Engineer: The target is a DUF305 domain-containing protein from Mesorhizobium, and the binder is a minibinder.
Target sequence: MIAAALGLAMVLSAPTFAQTNTGAMDHGSMPMGEMTGASKAYMDAMQKMDDEMGAMKMTGKPGVDFAKMMIPHHQSAIDMAKAYLESDEKDPELVKLSNEIVAAQETEIAFLKAWLEKNDQ
Starting binder sequence: SSDEAGLSPQQRRLARMSRNAARNSEMFAEFPGVSPETRRELRAARDRLEDLRRRLLAGEVGEDEVAEALFAAFAIDMRVN

Co-folded model of the target and the binder:
């Protein structure tokens, strides 16, 4: 499910680059540091996830460590789905999928947090 | 580190993300509920990210290829759920 959304995110990035105005183009508008629109939002979501996972202290307890890792992982998927929903793209199937991702994974985050409150000893 | 000398701040960010994503893919591969097929895909993603990080540090790949690999690894990680 999320793989289809991420794959579409890469496709969505390509049309953005194809619309670059050549008449006003500055040197350096190519992808080396000029990710914009939805693709920038997707990369920013992954960076936030990476920062949060890197700050976590792993306990060596598989269930606690799983739950701790899955919370920022799920939040990143939510952030990407919301970024797609805010983009200029209006594919009805991807809009439906994106809304389903947000709803389901917000519920899973709440479950994981509640589970951690009881089990992170 | 000396391995990151000469990289832009964005390239250093991508190198760090690739190292961390490879670590995460291996951590997910060790979960007992993961199918053998998904475990193999997670370890292939780890290996690809480690290779691309090395090549990014050597100036042999562009940022777009590394970003694509990060998205691909993330998609595989989500199947663990």
């Amino acid at each position: 499910m999320i793989a289809a959304a991420l794959g579409l995110a890469m496709v969505l990035s390509a049309p953005t680059f194809a619309q670059t105005n050549t008449g006003a183009m500055d040197h350096g508008s190519m992808p080396m540091g000029e990710m914009t629109g939805a693709s920038k939002a997707y990369m920013d979501a992954m960076q936030k996830m990476d920062d949060e996972m890197g700050a976590m202290k792993m306990t060596g307890k598989p269930g606690v460590d799983f739950a701790k890792m899955m919370i920022p992982h799920h939040q990143s998927a939510i952030d990407m789905a919301k970024a797609y929903l805010e983009s200029d793209e209006k594919d009805p199937e991807l809009v439906k999928l994106s809304n389903e991702i947000v709803a389901a994974q917000e519920t899973e985050i709440a479950f994981l947090k509640a589970w951690l409150e009881k089990n992170d000893q | 580190s000396s391995d990151e000398a000469g990289l832009s701040p964005q390239q250093r960010r991508l190198a760090r993300m690739s190292r961390n994503a490879a670590r995460n893919s291996e951590m997910f591969a060790e979960f007992p509920g993961v199918s053998p097929e998904t475990r193999r895909e997670l370890r292939a993603a780890r290996d690809r990210l480690e290779d691309l990080r090395r090549r990014l540090l050597a100036g042999e790949v562009g940022e777009d290829e590394v970003a694509e690999a990060l998205f691909a690894a993330f998609a595989i990680d989500m199947r663990v759920n």
Structures and changes in binding alike are computed predictions here, not measurements. The first design combines three binder mutations, Q10Y, L14I and L70Y. How does it compare with the start?

Analyst: It scores below the start, so the start remains the running best. Q10 and L14 sit on helix 1 and L70 on helix 3, but neither the old complex nor the new one is modelled confidently enough to say what these side chains touch. The contacts therefore can't explain the drop. Q10Y and L70Y both bring in a bulky ring, while L14I only reshapes a greasy side chain, and nothing here separates the three.

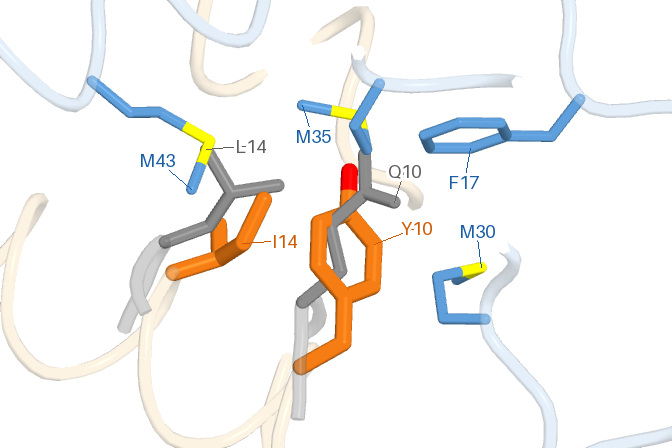
Close-up of Q10Y and L14I, with the old binder laid onto the new pose: old side chains gray, new ones orange, and target residues F17, M30, M35 and M43 blue. In every panel, a dashed line is a polar contact in that particular model; a bond that most other predictions lack is treated as absent in the text.

Engineer: Next is a single mutation in the middle of helix 1, M27I. What does it do?

Analyst: The score is about level with the running best, and the mutation isn't carried forward. M27 has no reliable contacts in the starting model. In the new one, I27 rests against the target's M69. One greasy side chain has replaced another, which probably explains why so little changes.

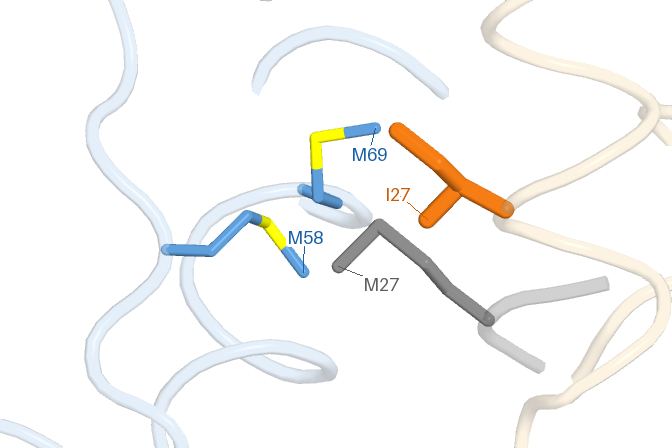
Close-up of M27I, with target residues M58 and M69.

Engineer: The third design has R13G and R16Q on helix 1, plus N81H at the very end of the chain. Where does it land?

Analyst: Below the running best, so all three are dropped. None of these positions has a trustworthy contact before or after. What can be said is chemical: R13G and R16Q together strip two positive charges from helix 1, while N81H alters a loop residue at the chain's end. Which of them costs the score is open as long as they're only seen together.

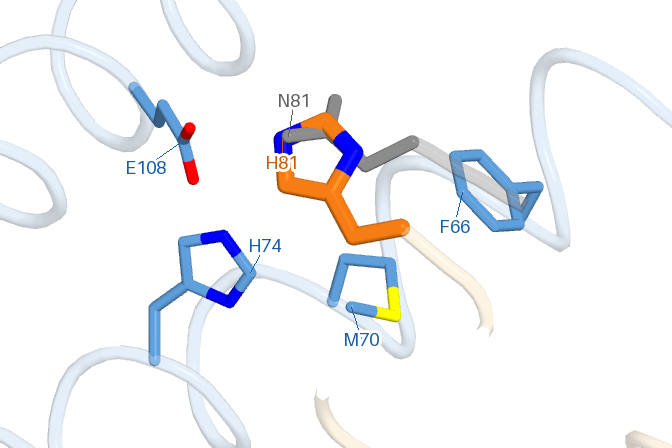
Close-up of N81H, with target residues F66, M70, H74 and E108.

Engineer: R13 changes again in the next one, this time to alanine, alongside L70N on helix 3. What is the result?

Analyst: This also scores below the running best, which stays as it was. The interface is still too uncertain to show what either residue touches. R13A removes a long, charged side chain, and L70N puts a polar group where a greasy one was. Either loss could plausibly hurt, and the pair can't be split from this result.

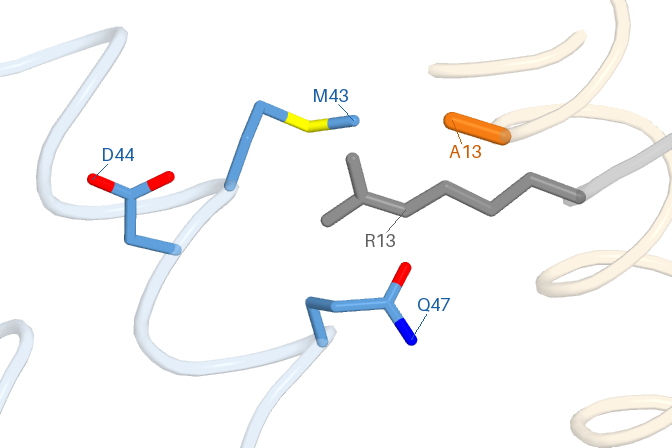
Close-up of R13A, with target residues M43, D44 and Q47.

Engineer: What about F71M on helix 3 together with N81Y at the chain end?

Analyst: No real change: the design scores about the same as the running best and isn't adopted. Neither residue has a dependable contact in either model. F71M gives up an aromatic ring but keeps a large, greasy side chain, which may be why the swap is tolerated. An opposing effect from N81Y can't be excluded.

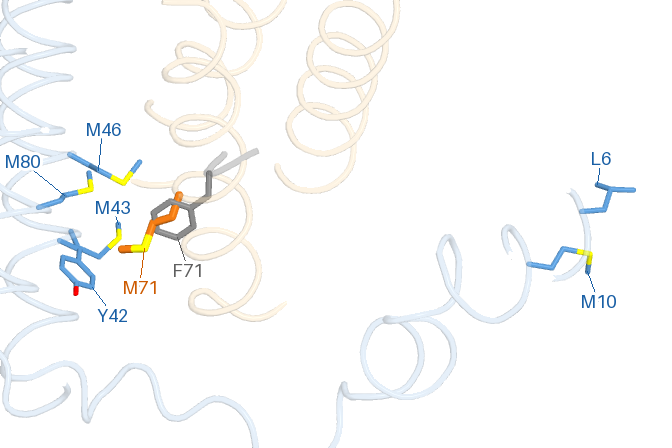
Close-up of F71M, with target residues L6, M10, Y42, M43, M46 and M80.

Engineer: Now N81H by itself, without the two arginine mutations that came with it earlier. Does it matter?

Analyst: Hardly. It scores level with the running best, and N81 is kept. The loop residue has no confidently placed partner on the target, either as asparagine or as histidine. The comparison is still useful, because it suggests that the earlier drop came from R13G, R16Q or the two combined, not from the chain end.

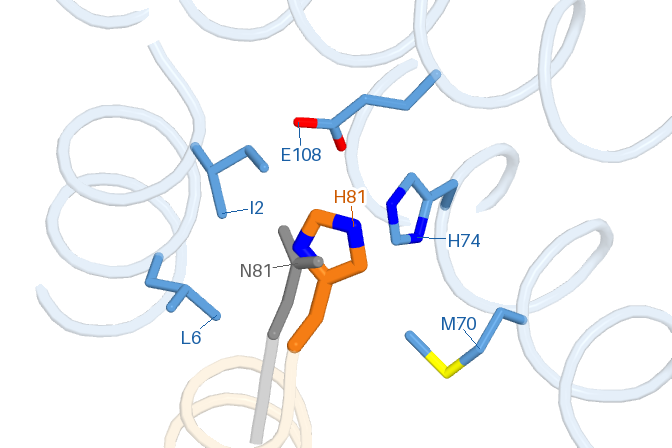
Close-up of N81H, with the old binder laid onto the new pose and target residues I2, L6, M70, H74 and E108.

Engineer: The seventh design pairs R23Y with F28M, both on helix 1. How does it score?

Analyst: Below the running best, so R23 and F28 are retained. The models don't place either side chain reliably against the target. One mutation trades a positive charge for an aromatic ring, and the other trades an aromatic ring for a flexible, greasy chain. Losing the ring at 28 is a possible cause, but R23Y could be equally responsible.

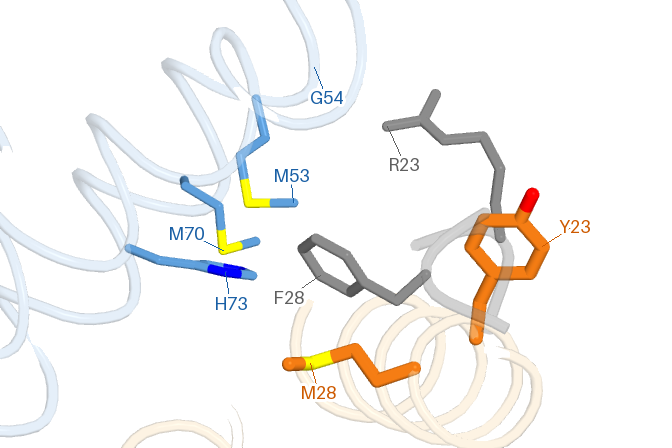
Close-up of F28M and R23Y, with target residues M53, G54, M70 and H73.

Engineer: D77 lies near the end of helix 3. What happens with D77Y?

Analyst: It comes out about even with the running best and isn't carried forward. No contact can be read with confidence for D77 or for Y77. The mutation exchanges a small negative side chain for a large aromatic one, a drastic change on paper, yet the prediction barely responds. The contacts offer no explanation.

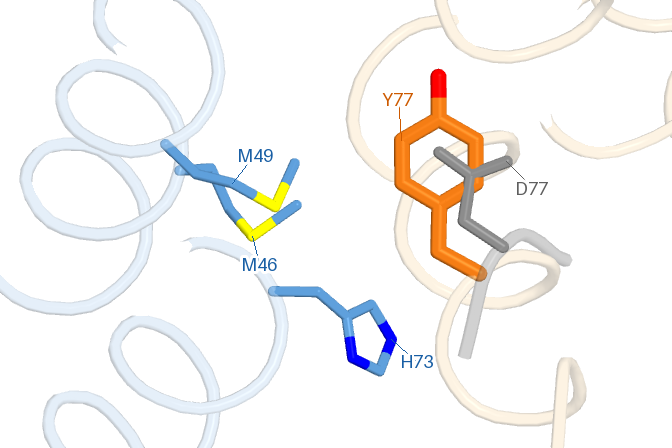
Close-up of D77Y, with the old binder laid onto the new pose and target residues M46, M49 and H73.

Engineer: L70Y returns, alone this time. What does that show?

Analyst: On its own it scores below the running best, so L70 stays. That makes L70Y sufficient to lower the score, and it may account for much of the first design's drop. There is still no reliable contact at this position. Tyrosine and asparagine are both more polar than leucine, so the likeliest reading is that position 70 prefers a purely greasy side chain, although L70N has only been seen alongside R13A.

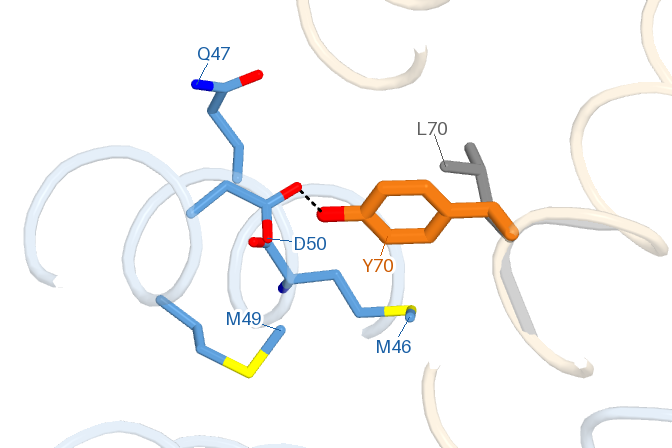
Close-up of L70Y, with the old binder laid onto the new pose and target residues M46, Q47, M49 and D50.

Engineer: F74K puts a positive charge in place of an aromatic ring on helix 3. What is the effect?

Analyst: The score is about the same as the running best's, and F74 is kept. Such a large change in character might be expected to register. But with neither side chain confidently positioned, the model can't say what the ring was doing or what the lysine does instead. A level score here is weak evidence that the position is unimportant.

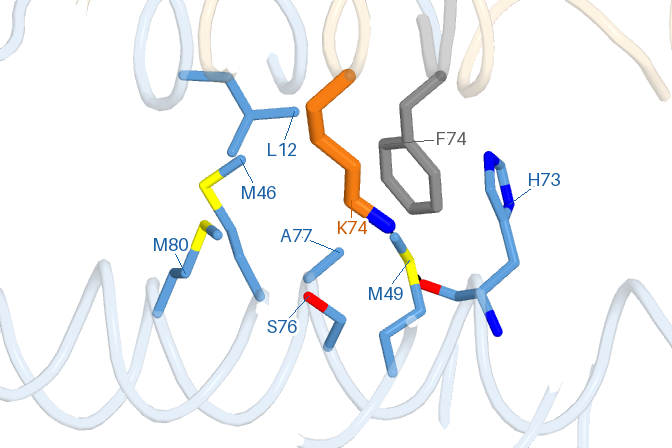
Close-up of F74K, with target residues L12, M46, M49, H73, S76, A77 and M80.

Engineer: Here is F71M once more, now with M78T further along helix 3. Any difference?

Analyst: Again the score is level with the running best, and neither mutation is adopted. Both positions lack dependable contacts before and after. F71M has now been neutral in two different pairings, which fits the idea that a big, greasy side chain is enough there. M78T makes its side chain smaller and more polar without visible cost in this pairing.

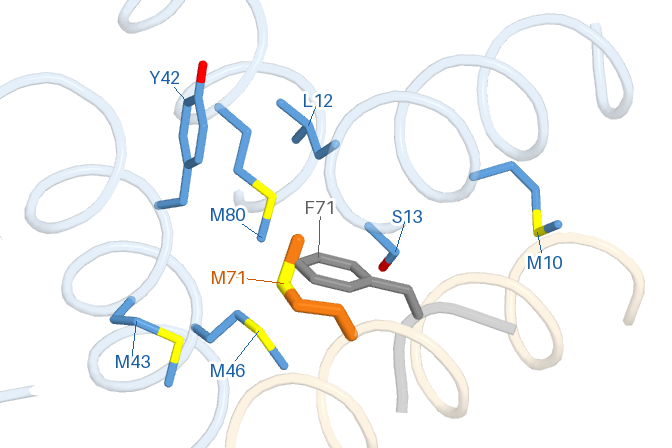
Close-up of F71M, with target residues M10, L12, S13, Y42, M43, M46 and M80.

Engineer: The next design puts two aromatic rings on helix 1, N24F and M27F. How does it fare?

Analyst: It scores above the running best and replaces it, so both phenylalanines are carried forward. Neither original side chain had a reliable contact. Now F24 lies against the target's M53 and M69, while F27 packs against D65, F66 and M69. The probable reason is that two greasy rings suit a methionine-rich surface with a phenylalanine beside it. M27I was neutral alone, but M27F hasn't been tried without N24F, so the credit belongs to the pair.

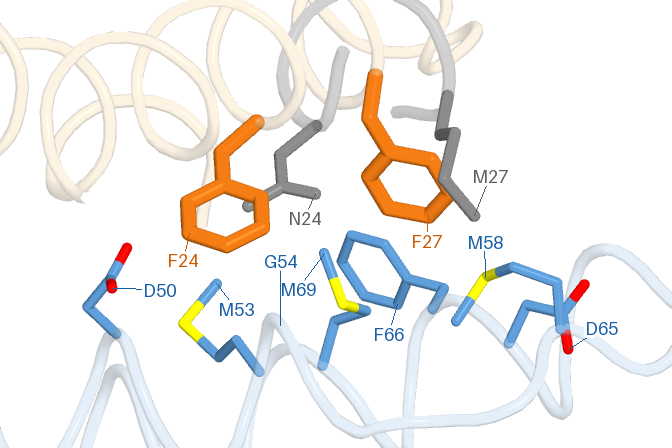
Close-up of N24F and M27F, with target residues D50, M53, G54, M58, D65, F66 and M69.

Engineer: With F24 and F27 in place, D77 is changed to glutamate, D77E. What does that do?

Analyst: It scores far above the running best and becomes the new one. Before the mutation, D77 hydrogen-bonds to the target's H73 and packs against it, and E77 does exactly the same. The negative charge is kept and the side chain is slightly longer. That extra reach may help, but the listed contacts are unchanged and don't explain so large a gain.

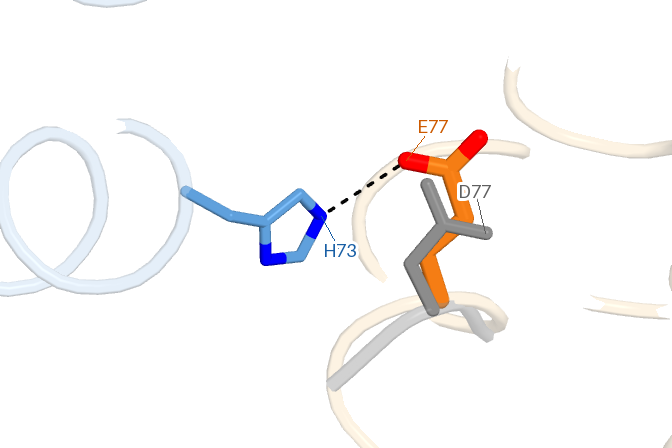
Close-up of D77E, with target residue H73.

Engineer: Now three mutations on helix 1: Q10R, M17F and N20I. What is the outcome?

Analyst: It scores far below the running best, so Q10, M17 and N20 all stay. R10 still touches M32, as Q10 did. F17 keeps M17's contacts with M46, Q47 and D50 and adds M43. I20, however, loses N20's hydrogen bond to D50 and rests on M46 instead. The whole pose shifts too: R16 gains a salt bridge with D50, while F24 loses G54 and F27 loses M58 and D65. Replacing a polar partner of an acidic residue with a greasy one is a likely contributor, though the three mutations aren't separated.

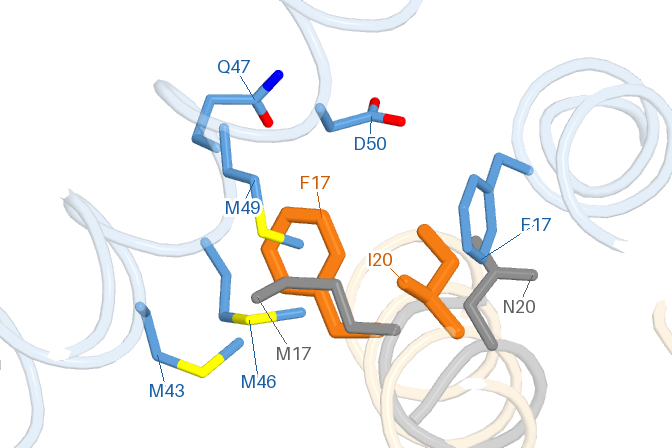
Close-up of M17F and N20I, with the old binder laid onto the new pose and target residues F17, M43, M46, Q47, M49 and D50.

Engineer: What about R13Y, F74A and M78Y together?

Analyst: This one also falls far below the running best, and none of it is kept. In the running best, R13 hydrogen-bonds to Q47. F74 is buried among L12, M46, M49, H73, S76, A77 and M80, and M78 packs against L8, H73 and A77. In the new model, none of the three positions has a confident contact. Cutting F74 down to alanine removes the side chain with the most neighbors, so it is a natural suspect, but the other two changes may share the blame.

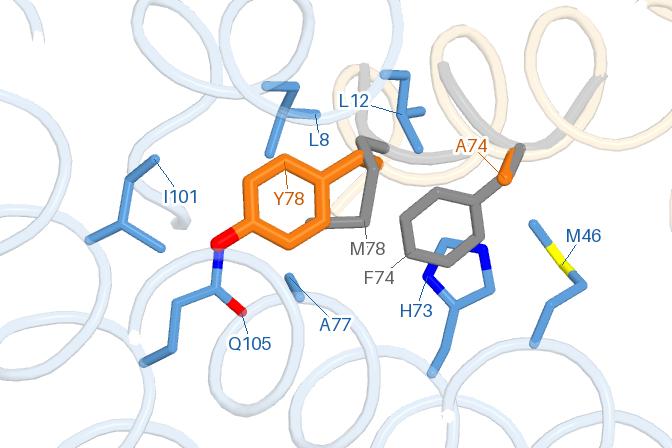
Close-up of F74A and M78Y, with the variant laid onto the earlier design's pose and target residues L8, L12, M46, H73, A77, I101 and Q105.

Engineer: The following design has R16Q and A21G on helix 1 and D64R on helix 3. Where does it score?

Analyst: Above the running best, so all three mutations are carried forward. R16 was only grazing D50, whereas Q16 hydrogen-bonds to it. A21 made a marginal contact with the same residue, and G21 does no more. D64 was at the edge of M32, and R64 now packs against D26. Swapping a negative side chain for a positive one near an aspartate is a sensible reason for some of the gain, but the three mutations' shares are unknown.

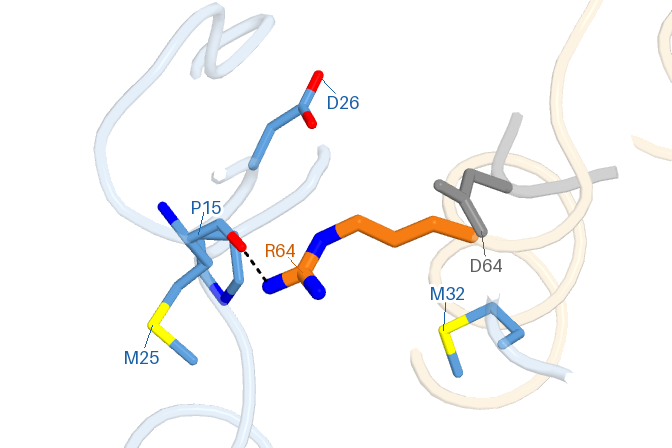
Close-up of D64R, with target residues P15, M25, D26 and M32.

Engineer: Q10R comes back on that background, joined by E30D on helix 1. Does it change anything?

Analyst: Not noticeably. It scores about level with the running best, which is retained. Q10 lightly touches M32 and G33, and R10 packs more firmly on M32. Residue 30 has no steady contact with the target in either form. Elsewhere, R13 gains a salt bridge with D51 and F74 gains a contact with L12, yet the score doesn't follow. Extra contacts alone evidently don't guarantee a better prediction.

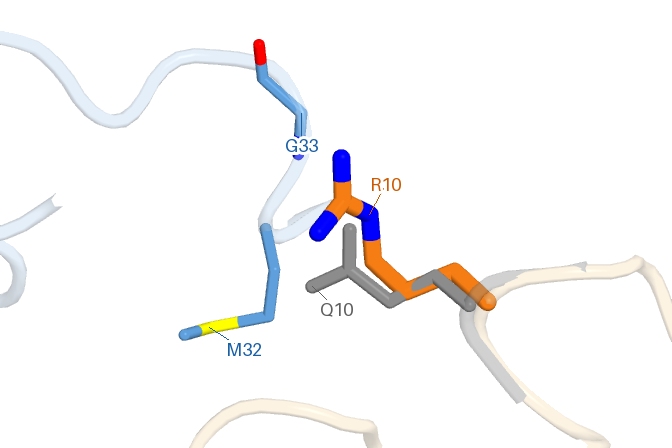
Close-up of Q10R, with target residues M32 and G33.

Engineer: Which design is the best overall, then?

Analyst: The one carrying N24F, M27F, D77E, R16Q, A21G and D64R. It scores far above the start, and its modelled interface is confident, unlike the start's.
Final binder sequence: SSDEAGLSPQQRRLAQMSRNGARFSEFFAEFPGVSPETRRELRAARDRLEDLRRRLLAGEVGEREVAEALFAAFAIEMRVN

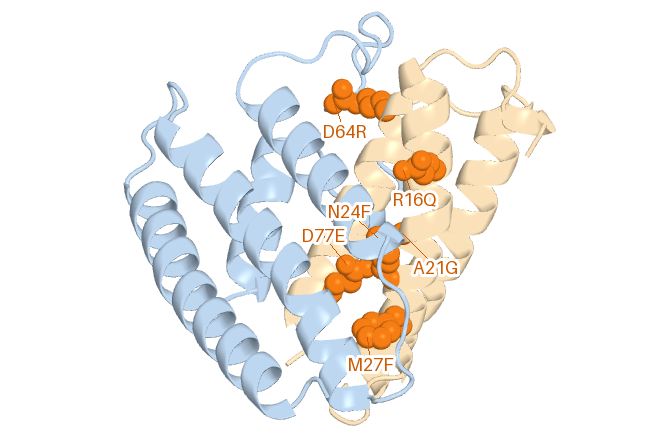
The whole final complex, target pale blue and binder pale orange, with the side chains that differ from the start as orange spheres.

Engineer: What does this target want from a binder?

Analyst: The predictions favor greasy, mostly aromatic side chains facing its methionine-rich helices. On binder helix 1, F24, F27 and F28 cover M53, M58, F66, M69 and M70. On helix 3, F71 and F74 fill the area around M43, M46, M49 and M80. Methionine seems tolerated at 71, at least before the pose was confident. F74 looks worth keeping, although F74K was neutral in that early background and F74A was only tested in a group.

Around that greasy core, polar groups should match their partners. Q16 and N20 hydrogen-bond to D50, R13 to Q47, and E77 to H73. Every design that replaced R13 scored lower, always with other mutations present. Glutamate at 77 has the clearest support, because D77E was tested alone. A positive side chain at 64 suits nearby D26, with its credit shared.

What to avoid is a polar side chain at 70, where L70Y lowers the score by itself, and, more tentatively, a greasy one at 20, facing D50. Changes at 81 appear to matter little.